Side-chain changes in a minibinder against a bacterial ArsR-type protein

The target is a bacterial HTH arsR-type domain-containing protein.

Target sequence: MAVRQMAPDGRDHDLTPPVPSQNGKCARLDAEELMLRAQDASNLMKALAHEGRLMILCHLSSGEKSVTELENLLESRQAAVSQQLARLRLEGLVSSRREGKAIYYTLSDPRARRLIEVVYEMFCSTD

Starting minibinder sequence: PRMLSERNRDFLRLGARGAIESGWAVEPARDLLRAVDEGEDAVIRPAFVRFLRQLDREDEAED

Backbone model:
């Protein structure tokens, strides 16, 4: 046992040694990283649980749109759409740019695209 | 019926597990995990809708 010959018998709390980096096997996330990814996924789903925000992201998946375009697509008042976009921007899911008098929004987080794909796969691929 | 891709199933599991650990929509999240594990989109779809609706209700209550 090579480790025992040198170690001062220092079995720390967890002696699972970092196996040499021949990690050609399955990817393994440690518990901390998995928890962070789970929190990111749940935060994304919470941000999209509101039907209006979900529909905004669905429309943005096909390209950037102005607030006016989103208002027309959702048949919703501009103030309500702007409020939902502000929430999405604060959560990092969309970004905005100004062009002339209009403000345009685009998806800025690939995780949002993944959730939109799930929605489309579940609801638009029936039959 | 159509089946969700494995990647998208993993994403649903990840979101549901994060919600359980954070205490959000815990019962619908458990139902969603079960549905994703057992299988068919006809079971997963209503579980996902219930999960999202409960998240929305709890998010509104927090504000």
């Amino acid at each position: 046992m090579a480790v025992r010959q040198m170690a001062p018998d220092g079995r720390d709390h967890d002696l699972t040694p970092p196996v040499p980096s021949q990690n050609g096997k399955c990817a393994r996330l440690d518990a901390e990283e998995l928890m962070l990814r789970a929190q990111d996924a749940s935060n994304l789903m919470k941000a999209l649980a509101h039907e209006g925000r979900l529909m905004i992201l669905c429309h943005l998946s096909s390209g950037e749109k102005s607030v006016t375009e989103l208002e027309n697509l959702l048949e919703s008042r501009q103030a309500a759409v702007s409020q939902q976009l502000a929430r999405l921007r604060l959560e990092g899911l969309v970004s905005s740019r100004r062009e002339g008098k209009a403000i345009y929004y685009t998806l800025s987080d690939p995780r949002a695209r993944r959730l939109i794909e799930v929605v489309y796969e579940m609801f638009c691929s029936t039959d | 019926p159509r089946m969700l891709s494995e990647r998208n199933r993993d994403f649903l599991r990840l979101g549901a597990r994060g919600a359980i650990e954070s205490g959000w929509a815990v019962e619908p999240a458990r139902d969603l995990l079960r549905a994703v594990d057992e299988g068919e989109d006809a079971v997963i779809r209503p579980a996902f809708v219930r999960f999202l609706r409960q998240l929305d209700r709890e998010d509104e209550a927090e504000d």

All structures and outcomes described here are computed predictions, and none has been checked by experiment.

Trial 1. The mutation E27D ranks about level with the starting design, which remains the parent, the design on which the next mutation is made. Binder position 27 lies in helix 2, and neither Glu nor Asp keeps up a contact with the target there. Shortening the side chain while retaining its charge appears to matter little away from the interface.

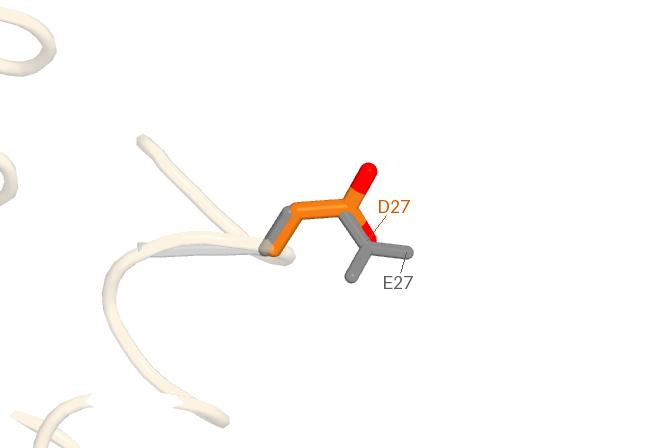
E27D, with the old side chain in gray and the new in orange; target residues, blue in the close-ups, are too distant to appear here. In every panel, a dashed line is a polar contact in that particular model; some don't hold up in repeat predictions, and the text doesn't count them.

Trial 2. R2Y leaves predicted affinity essentially unchanged and is not kept. Arg2, in the binder's N-terminal loop, has no lasting partner on the target, whereas Tyr2 rests against target Glu121. An added contact need not be an improvement, and an aromatic ring may gain little from lying beside a charged side chain.

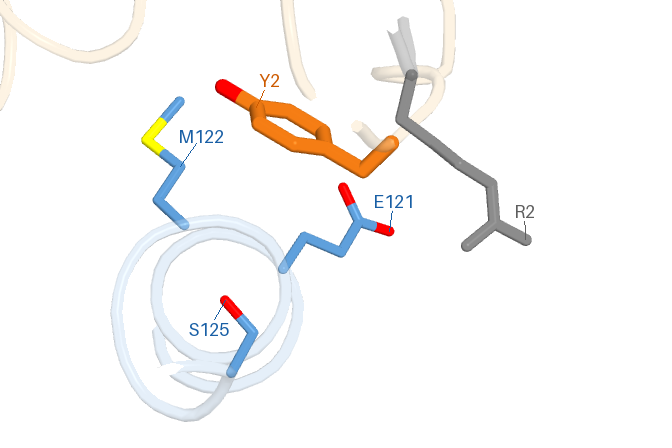
R2Y, shown with target Glu121, Met122 and Ser125.

Trial 3. With S22Q, the design ranks far higher and becomes the parent. Ser22 in binder helix 1 makes no persistent contact, but the longer Gln hydrogen-bonds to target Ser42 and Asn43. The binder's nearby Trp24 also settles against those same residues. The likely explanation is reach: glutamine carries an amide, able both to donate and to accept hydrogen bonds, out to a polar patch that serine is too short to use.

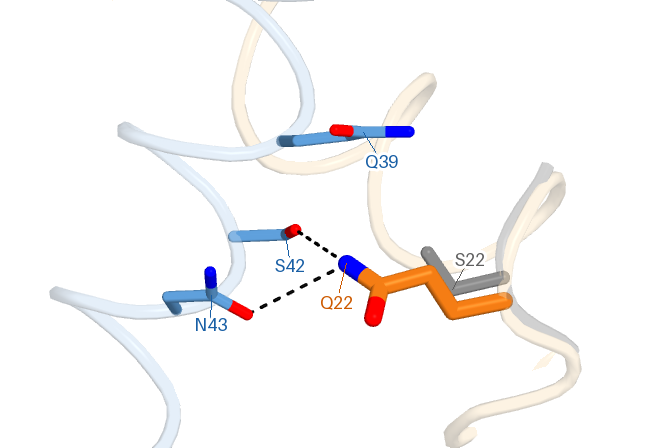
S22Q, shown with target Gln39, Ser42 and Asn43.

Trial 4. G15A gives a poorer predicted binder, so glycine stays. In binder helix 1, Gly15 only grazes target Ala41, Ser42 and Met45, while the new methyl group presses on Ala41. Binder Phe48 and Leu52 gain some packing, but binder Asp56 loses touch with target His50. Alanine usually stabilizes a helix relative to glycine, so the result suggests that the two proteins approach too closely here to fit a side chain comfortably.

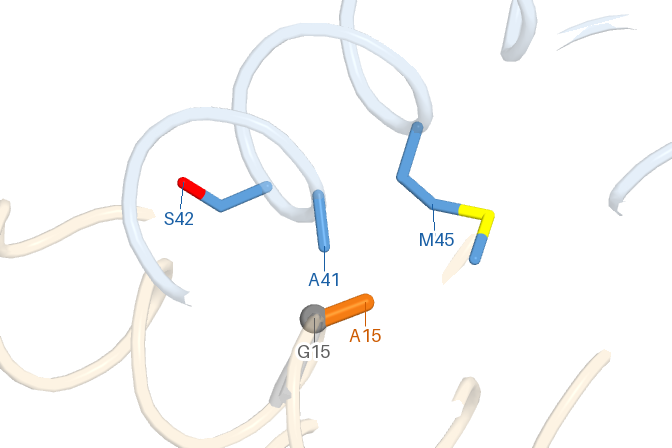
G15A, shown with target Ala41, Ser42 and Met45.

Trial 5. Predicted affinity decreases sharply with L12R, and the mutation is dropped. Leu12 of binder helix 1 lies against target Val118, a pairing of two hydrophobic side chains. The arginine cannot be placed with confidence, so its contacts are unknown. A plausible inference is that a long, charged group is costly to bury against this nonpolar surface.

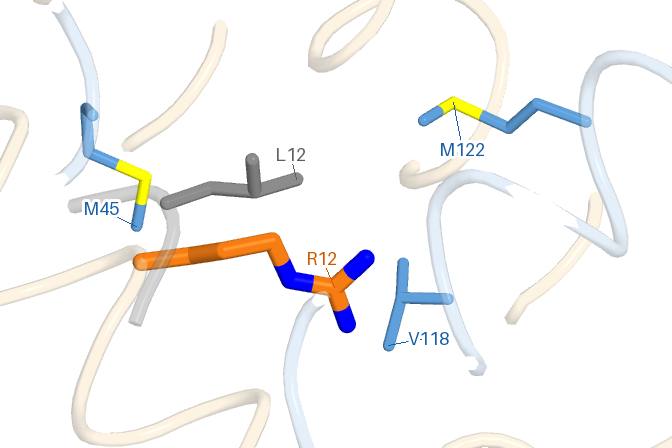
L12R, shown with target Met45, Val118 and Met122.

Trial 6. D63Q ranks better than the parent and is carried forward alongside S22Q. This is the binder's last residue, and it has no stable contact with the target as either Asp or Gln. The mutation removes a negative charge, and far away in the sequence the backbone of binder Arg7 gains a hydrogen bond to target Arg114. The contacts at position 63 do not explain the improvement.

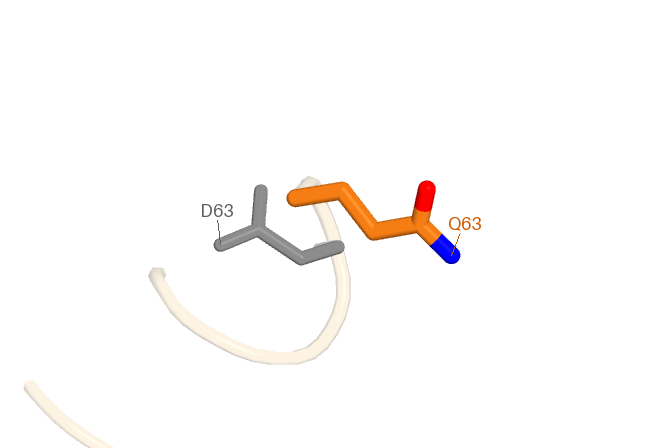
D63Q, with no target residue near enough to be drawn.

Trial 7. The L52Y variant is inferior by the score and is set aside. Leu52 in binder helix 3 sits against target Ala49. Tyrosine keeps that contact, adds packing with target Leu48 and Leu54, and hydrogen-bonds to the target backbone at Leu48, His50 and Glu51. However, binder Leu55 parts from target Lys46, binder Asp56 parts from target His50, and the backbone bond of binder Arg7 disappears. The larger ring seems to win its contacts at the expense of others.

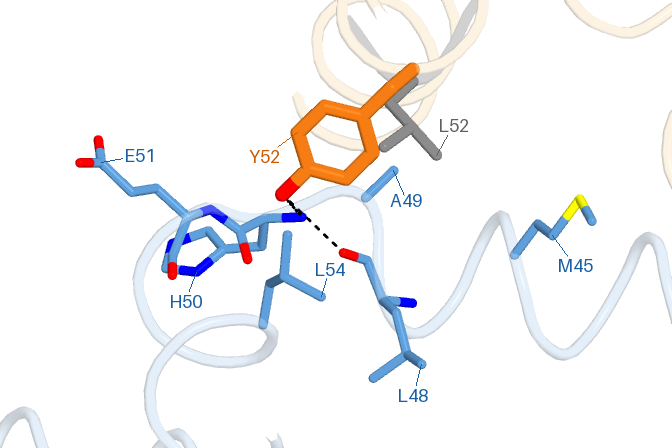
L52Y, shown with target Met45, Leu48, Ala49, His50, Glu51 and Leu54.

Trial 8. D41I increases predicted affinity, and this variant takes over as the parent. Asp41 in binder helix 3 has no regular partner, whereas Ile41 packs against target Glu121 and Met122. Binder Arg2 now hydrogen-bonds to the backbone of target Glu121 and touches Ser125, and binder Leu55 reaches target Ala49, although binder Arg45 loses its packing with Met122. Isoleucine probably helps by covering the methionine with a nonpolar group while removing a negative charge near the glutamate.

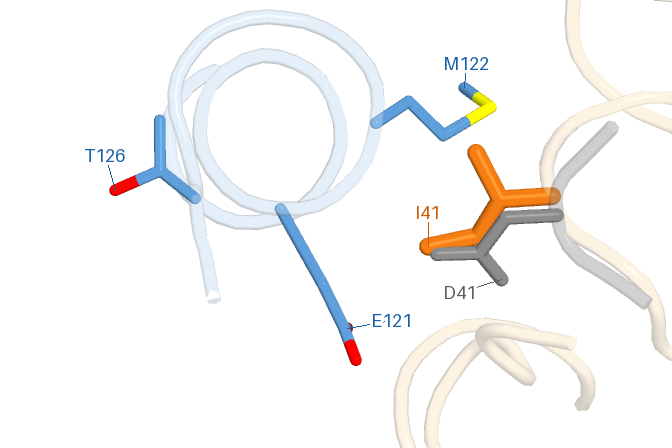
D41I, shown with target Glu121, Met122 and Thr126.

Trial 9. F51M ranks lower, and the parent stands. Phe51 in binder helix 3 only brushes target Met45, while methionine packs against it more fully. Binder Phe48 gains a contact with target Val119, and binder Leu55 loses its contact with target Ala49. These exchanges do not clearly account for the decline; perhaps the rigid ring supports the binder's own fold better than a flexible chain does.

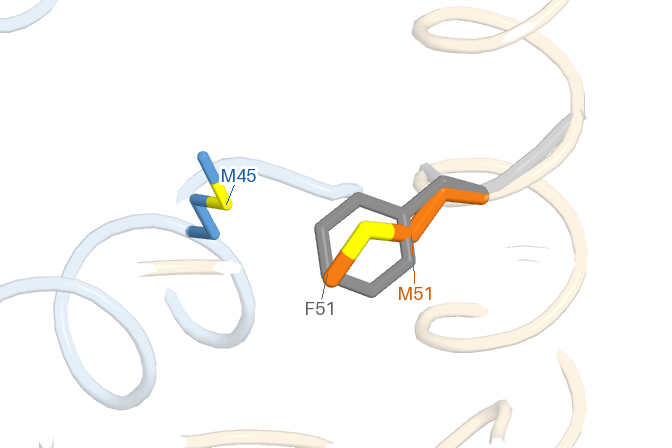
F51M, shown with target Met45.

Trial 10. N8M makes no appreciable difference to the ranking and is not adopted. Asn8 in binder helix 1 hydrogen-bonds to target Arg114 and Glu121 and leans on Val118. Methionine gives up those bonds and packs along target Glu117, Val118 and Glu121. Hydrogen bonds from binder Ser5 and Arg7 are lost as well. Broader packing apparently makes up for the missing polar network.

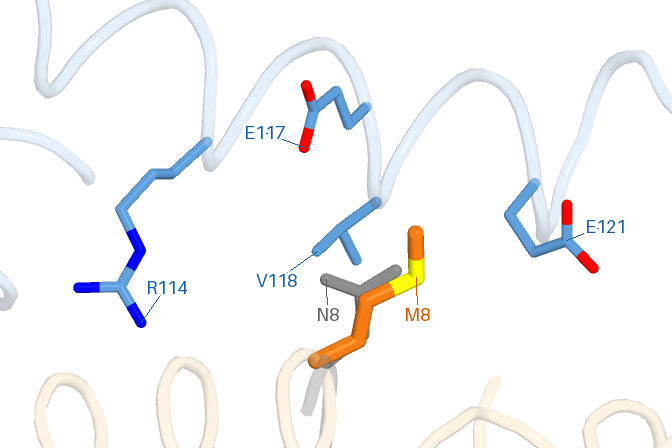
N8M, shown with target Arg114, Glu117, Val118 and Glu121.

Trial 11. G15Y produces a much poorer predicted binder and is discarded. Where binder Gly15 scarcely meets the target, tyrosine contacts target Met35, Met45 and Leu115 and hydrogen-bonds to the backbone of Met45. Binder Phe11, one helical turn away, loses its packing against target Ala41 and Met45. Together with the alanine result, this points to crowding, with the ring intruding on a surface that Phe11 already covers.

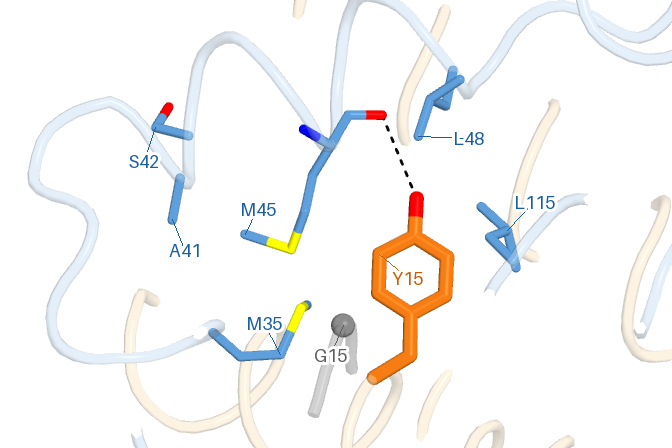
G15Y, shown with target Met35, Ala41, Ser42, Met45, Leu48 and Leu115.

Trial 12. L12I ranks on a par with the parent, which is retained. Isoleucine at this helix 1 position rests on target Val118 just as leucine does, with a few contacts shifting elsewhere. Set beside L12R, the result suggests that the site needs an aliphatic side chain of about this size but is tolerant of where it branches.

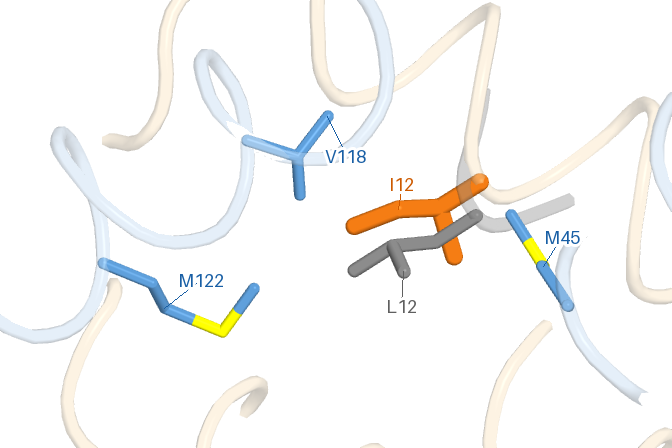
L12I, shown with target Met45, Val118 and Met122.

Trial 13. S5Y ranks far worse and goes no further. Ser5, in the binder loop leading into helix 1, hydrogen-bonds to target Glu121 through both backbone and side chain. Tyrosine instead lies against target Val118 and Met122. Binder Leu4 shifts from target Met122 to Glu117 and Val118, and binder Arg2 lets go of target Glu121 and Ser125. Since N8M loses the Ser5 bonds at no net cost, the wider rearrangement of the loop is probably an important part of the penalty.

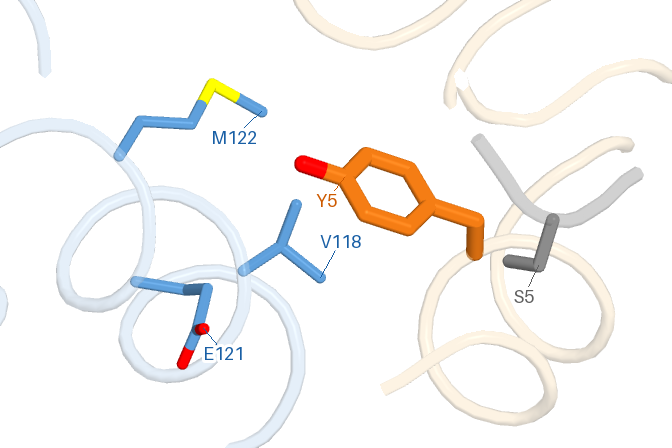
S5Y, shown with target Val118, Glu121 and Met122.

Trial 14. With G15H, predicted affinity decreases, and the parent keeps its glycine. Histidine turns a glancing approach into packing against target Ala41, Leu44 and Met45. As with tyrosine, binder Phe11 loses contact with target Ala41 and Met45, and gains by binder Gln22 and Phe48 do not compensate. Small, polar and bulky replacements all fall below glycine, consistent with a shortage of room.

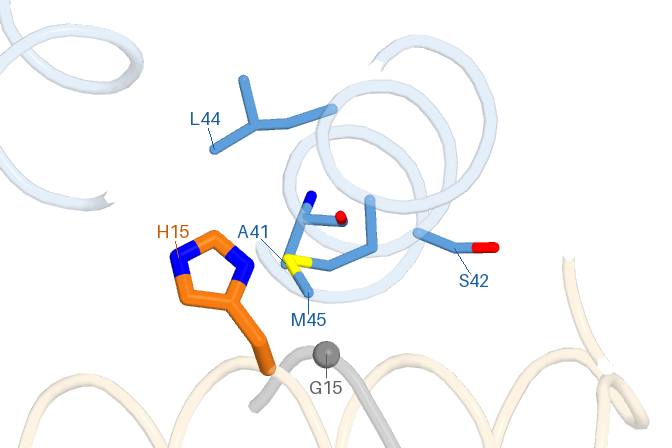
G15H, shown with target Ala41, Ser42, Leu44 and Met45.

Trial 15. I44V is roughly equivalent by the score, so the parent is unchanged. Both side chains reach from binder helix 3 to target Met122, although with valine the neighboring binder Ile41 no longer touches target Glu121. The smaller branched residue seems sufficient to maintain the hydrophobic contact.

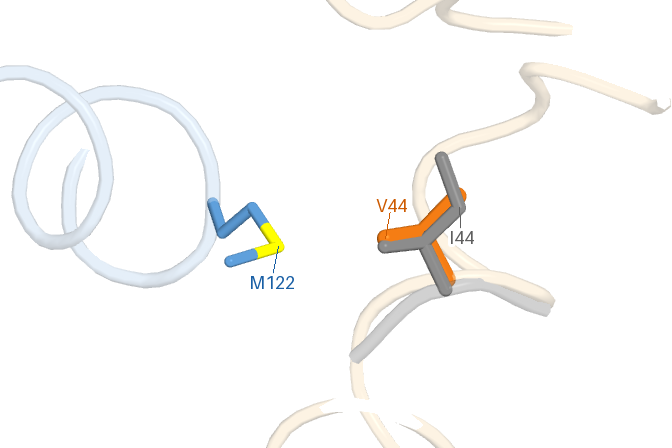
I44V, shown with target Met122.

Trial 16. D56E ranks worse and is not retained. Asp56 in binder helix 3 fits against target Ala49 and His50, whereas glutamate holds only Ala49. Because the charge is the same, geometry is the likely cause: an extra methylene group may carry the carboxylate out of its favorable position beside the histidine.

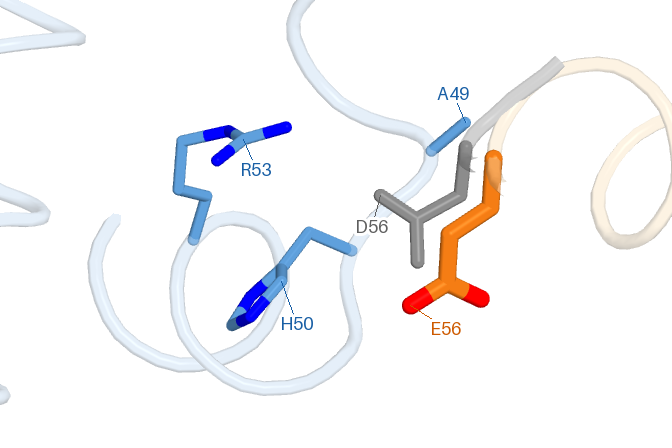
D56E, shown with target Ala49, His50 and Arg53.

Trial 17. Predicted affinity holds about steady with R7I, and arginine stays in the parent. Arg7 in binder helix 1 forms a salt bridge with target Glu117. It also packs against target Arg114 and bonds to it through its own backbone, which brings two positive charges close together. Of these interactions, isoleucine keeps only the packing. Losing attraction and repulsion together may leave the balance much as it was.

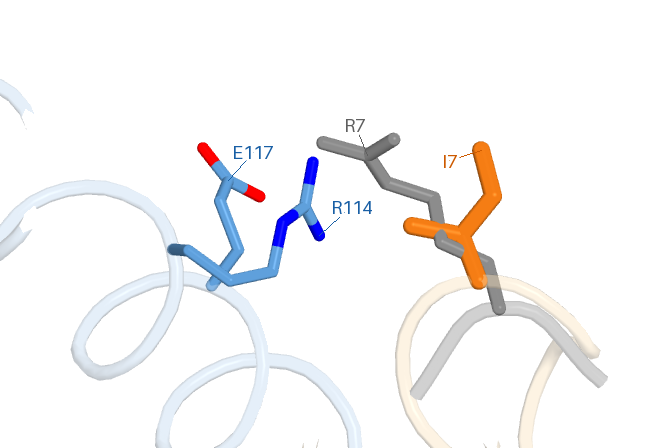
R7I, shown with target Arg114 and Glu117.

Trial 18. D56I is far inferior by the score and is rejected. Like glutamate at this binder position, isoleucine retains target Ala49 and loses His50. In addition, target Lys46 loses both its packing with binder Leu55 and its salt bridge with binder Glu62. The steeper fall may reflect this disturbance of the end of helix 3, along with the removal of a negative charge near a basic part of the target.

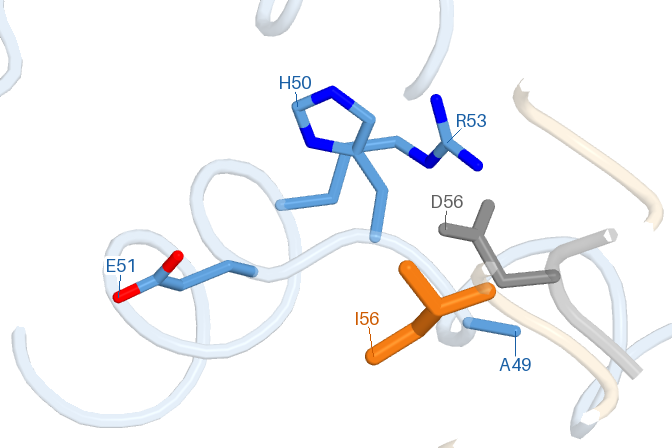
D56I, shown with target Ala49, His50, Glu51 and Arg53.

Trial 19. L14S ranks lower than the parent, so leucine remains. From binder helix 1, Leu14 covers target Arg37 and Ala38, while serine makes only a faint approach to target Ala38 and Ala41. A short polar group presumably cannot replace the nonpolar surface that leucine offers to the alanine and to the hydrocarbon part of the arginine.

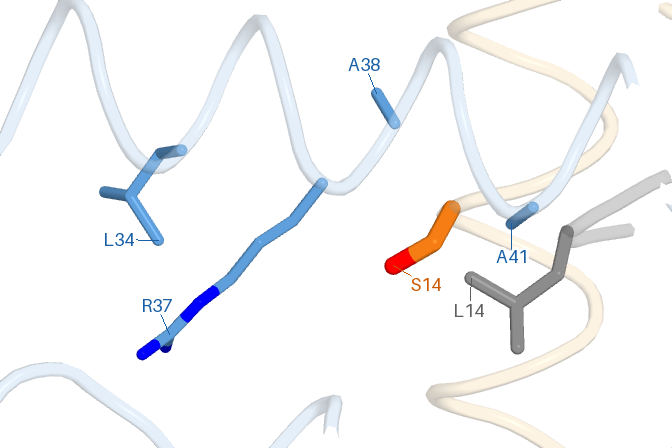
L14S, shown with target Leu34, Arg37, Ala38 and Ala41.

The best design overall combines S22Q, D41I and D63Q. It ranks far better than the starting design, and its interface is predicted with confidence.

Final sequence: PRMLSERNRDFLRLGARGAIEQGWAVEPARDLLRAVDEGEIAVIRPAFVRFLRQLDREDEAEQ

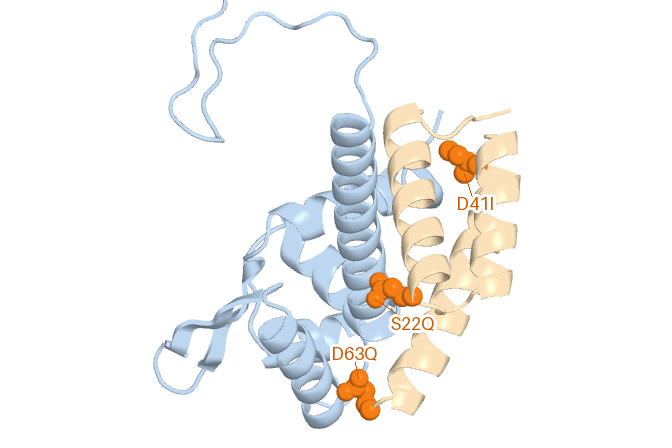
The final complex, with the target in pale blue, the binder in pale orange and the side chains that differ from the start as orange spheres.

The predictions favor a binder that covers the target's nonpolar surface with hydrophobic side chains from helices 1 and 3. On helix 1, binder Phe11 spans target Ala41, Met45, Leu115 and Val118, flanked by Leu or Ile at position 12 and Leu at 14. On helix 3, binder Ile41, Ile or Val at 44, Phe48 and Val49 cover the patch formed by target Met122 and Phe123, while binder Leu52 and Leu55 meet target Ala49. Phe is preferred to Met at binder position 51. The roles of binder Phe11, Phe48, Val49 and Leu55 are inferred from modelled contacts alone, since they are never mutated.

Around this center, the predictions favor polar side chains of suitable length: binder Gln22 to reach target Ser42 and Asn43, binder Ser5 beside target Glu121, and binder Asp56 against target His50. Binder Asp59 and Glu62, also never varied, form modelled salt bridges, the former with target Arg53 and Arg87 and the latter with target Lys46. Gln is preferred to Asp at the binder's C-terminus for reasons that remain unclear, and binder positions 2, 7, 8 and 27 tolerate the replacements tried.

The changes to avoid in the binder, according to the predictions, are a side chain in place of Gly15, arginine at 12, tyrosine at 5 or 52, a small polar residue at 14, and a longer or nonpolar substitute for Asp56. New contacts look most useful where they engage an idle position, as at 22 and 41, and least useful where they displace neighbors that already fit the target.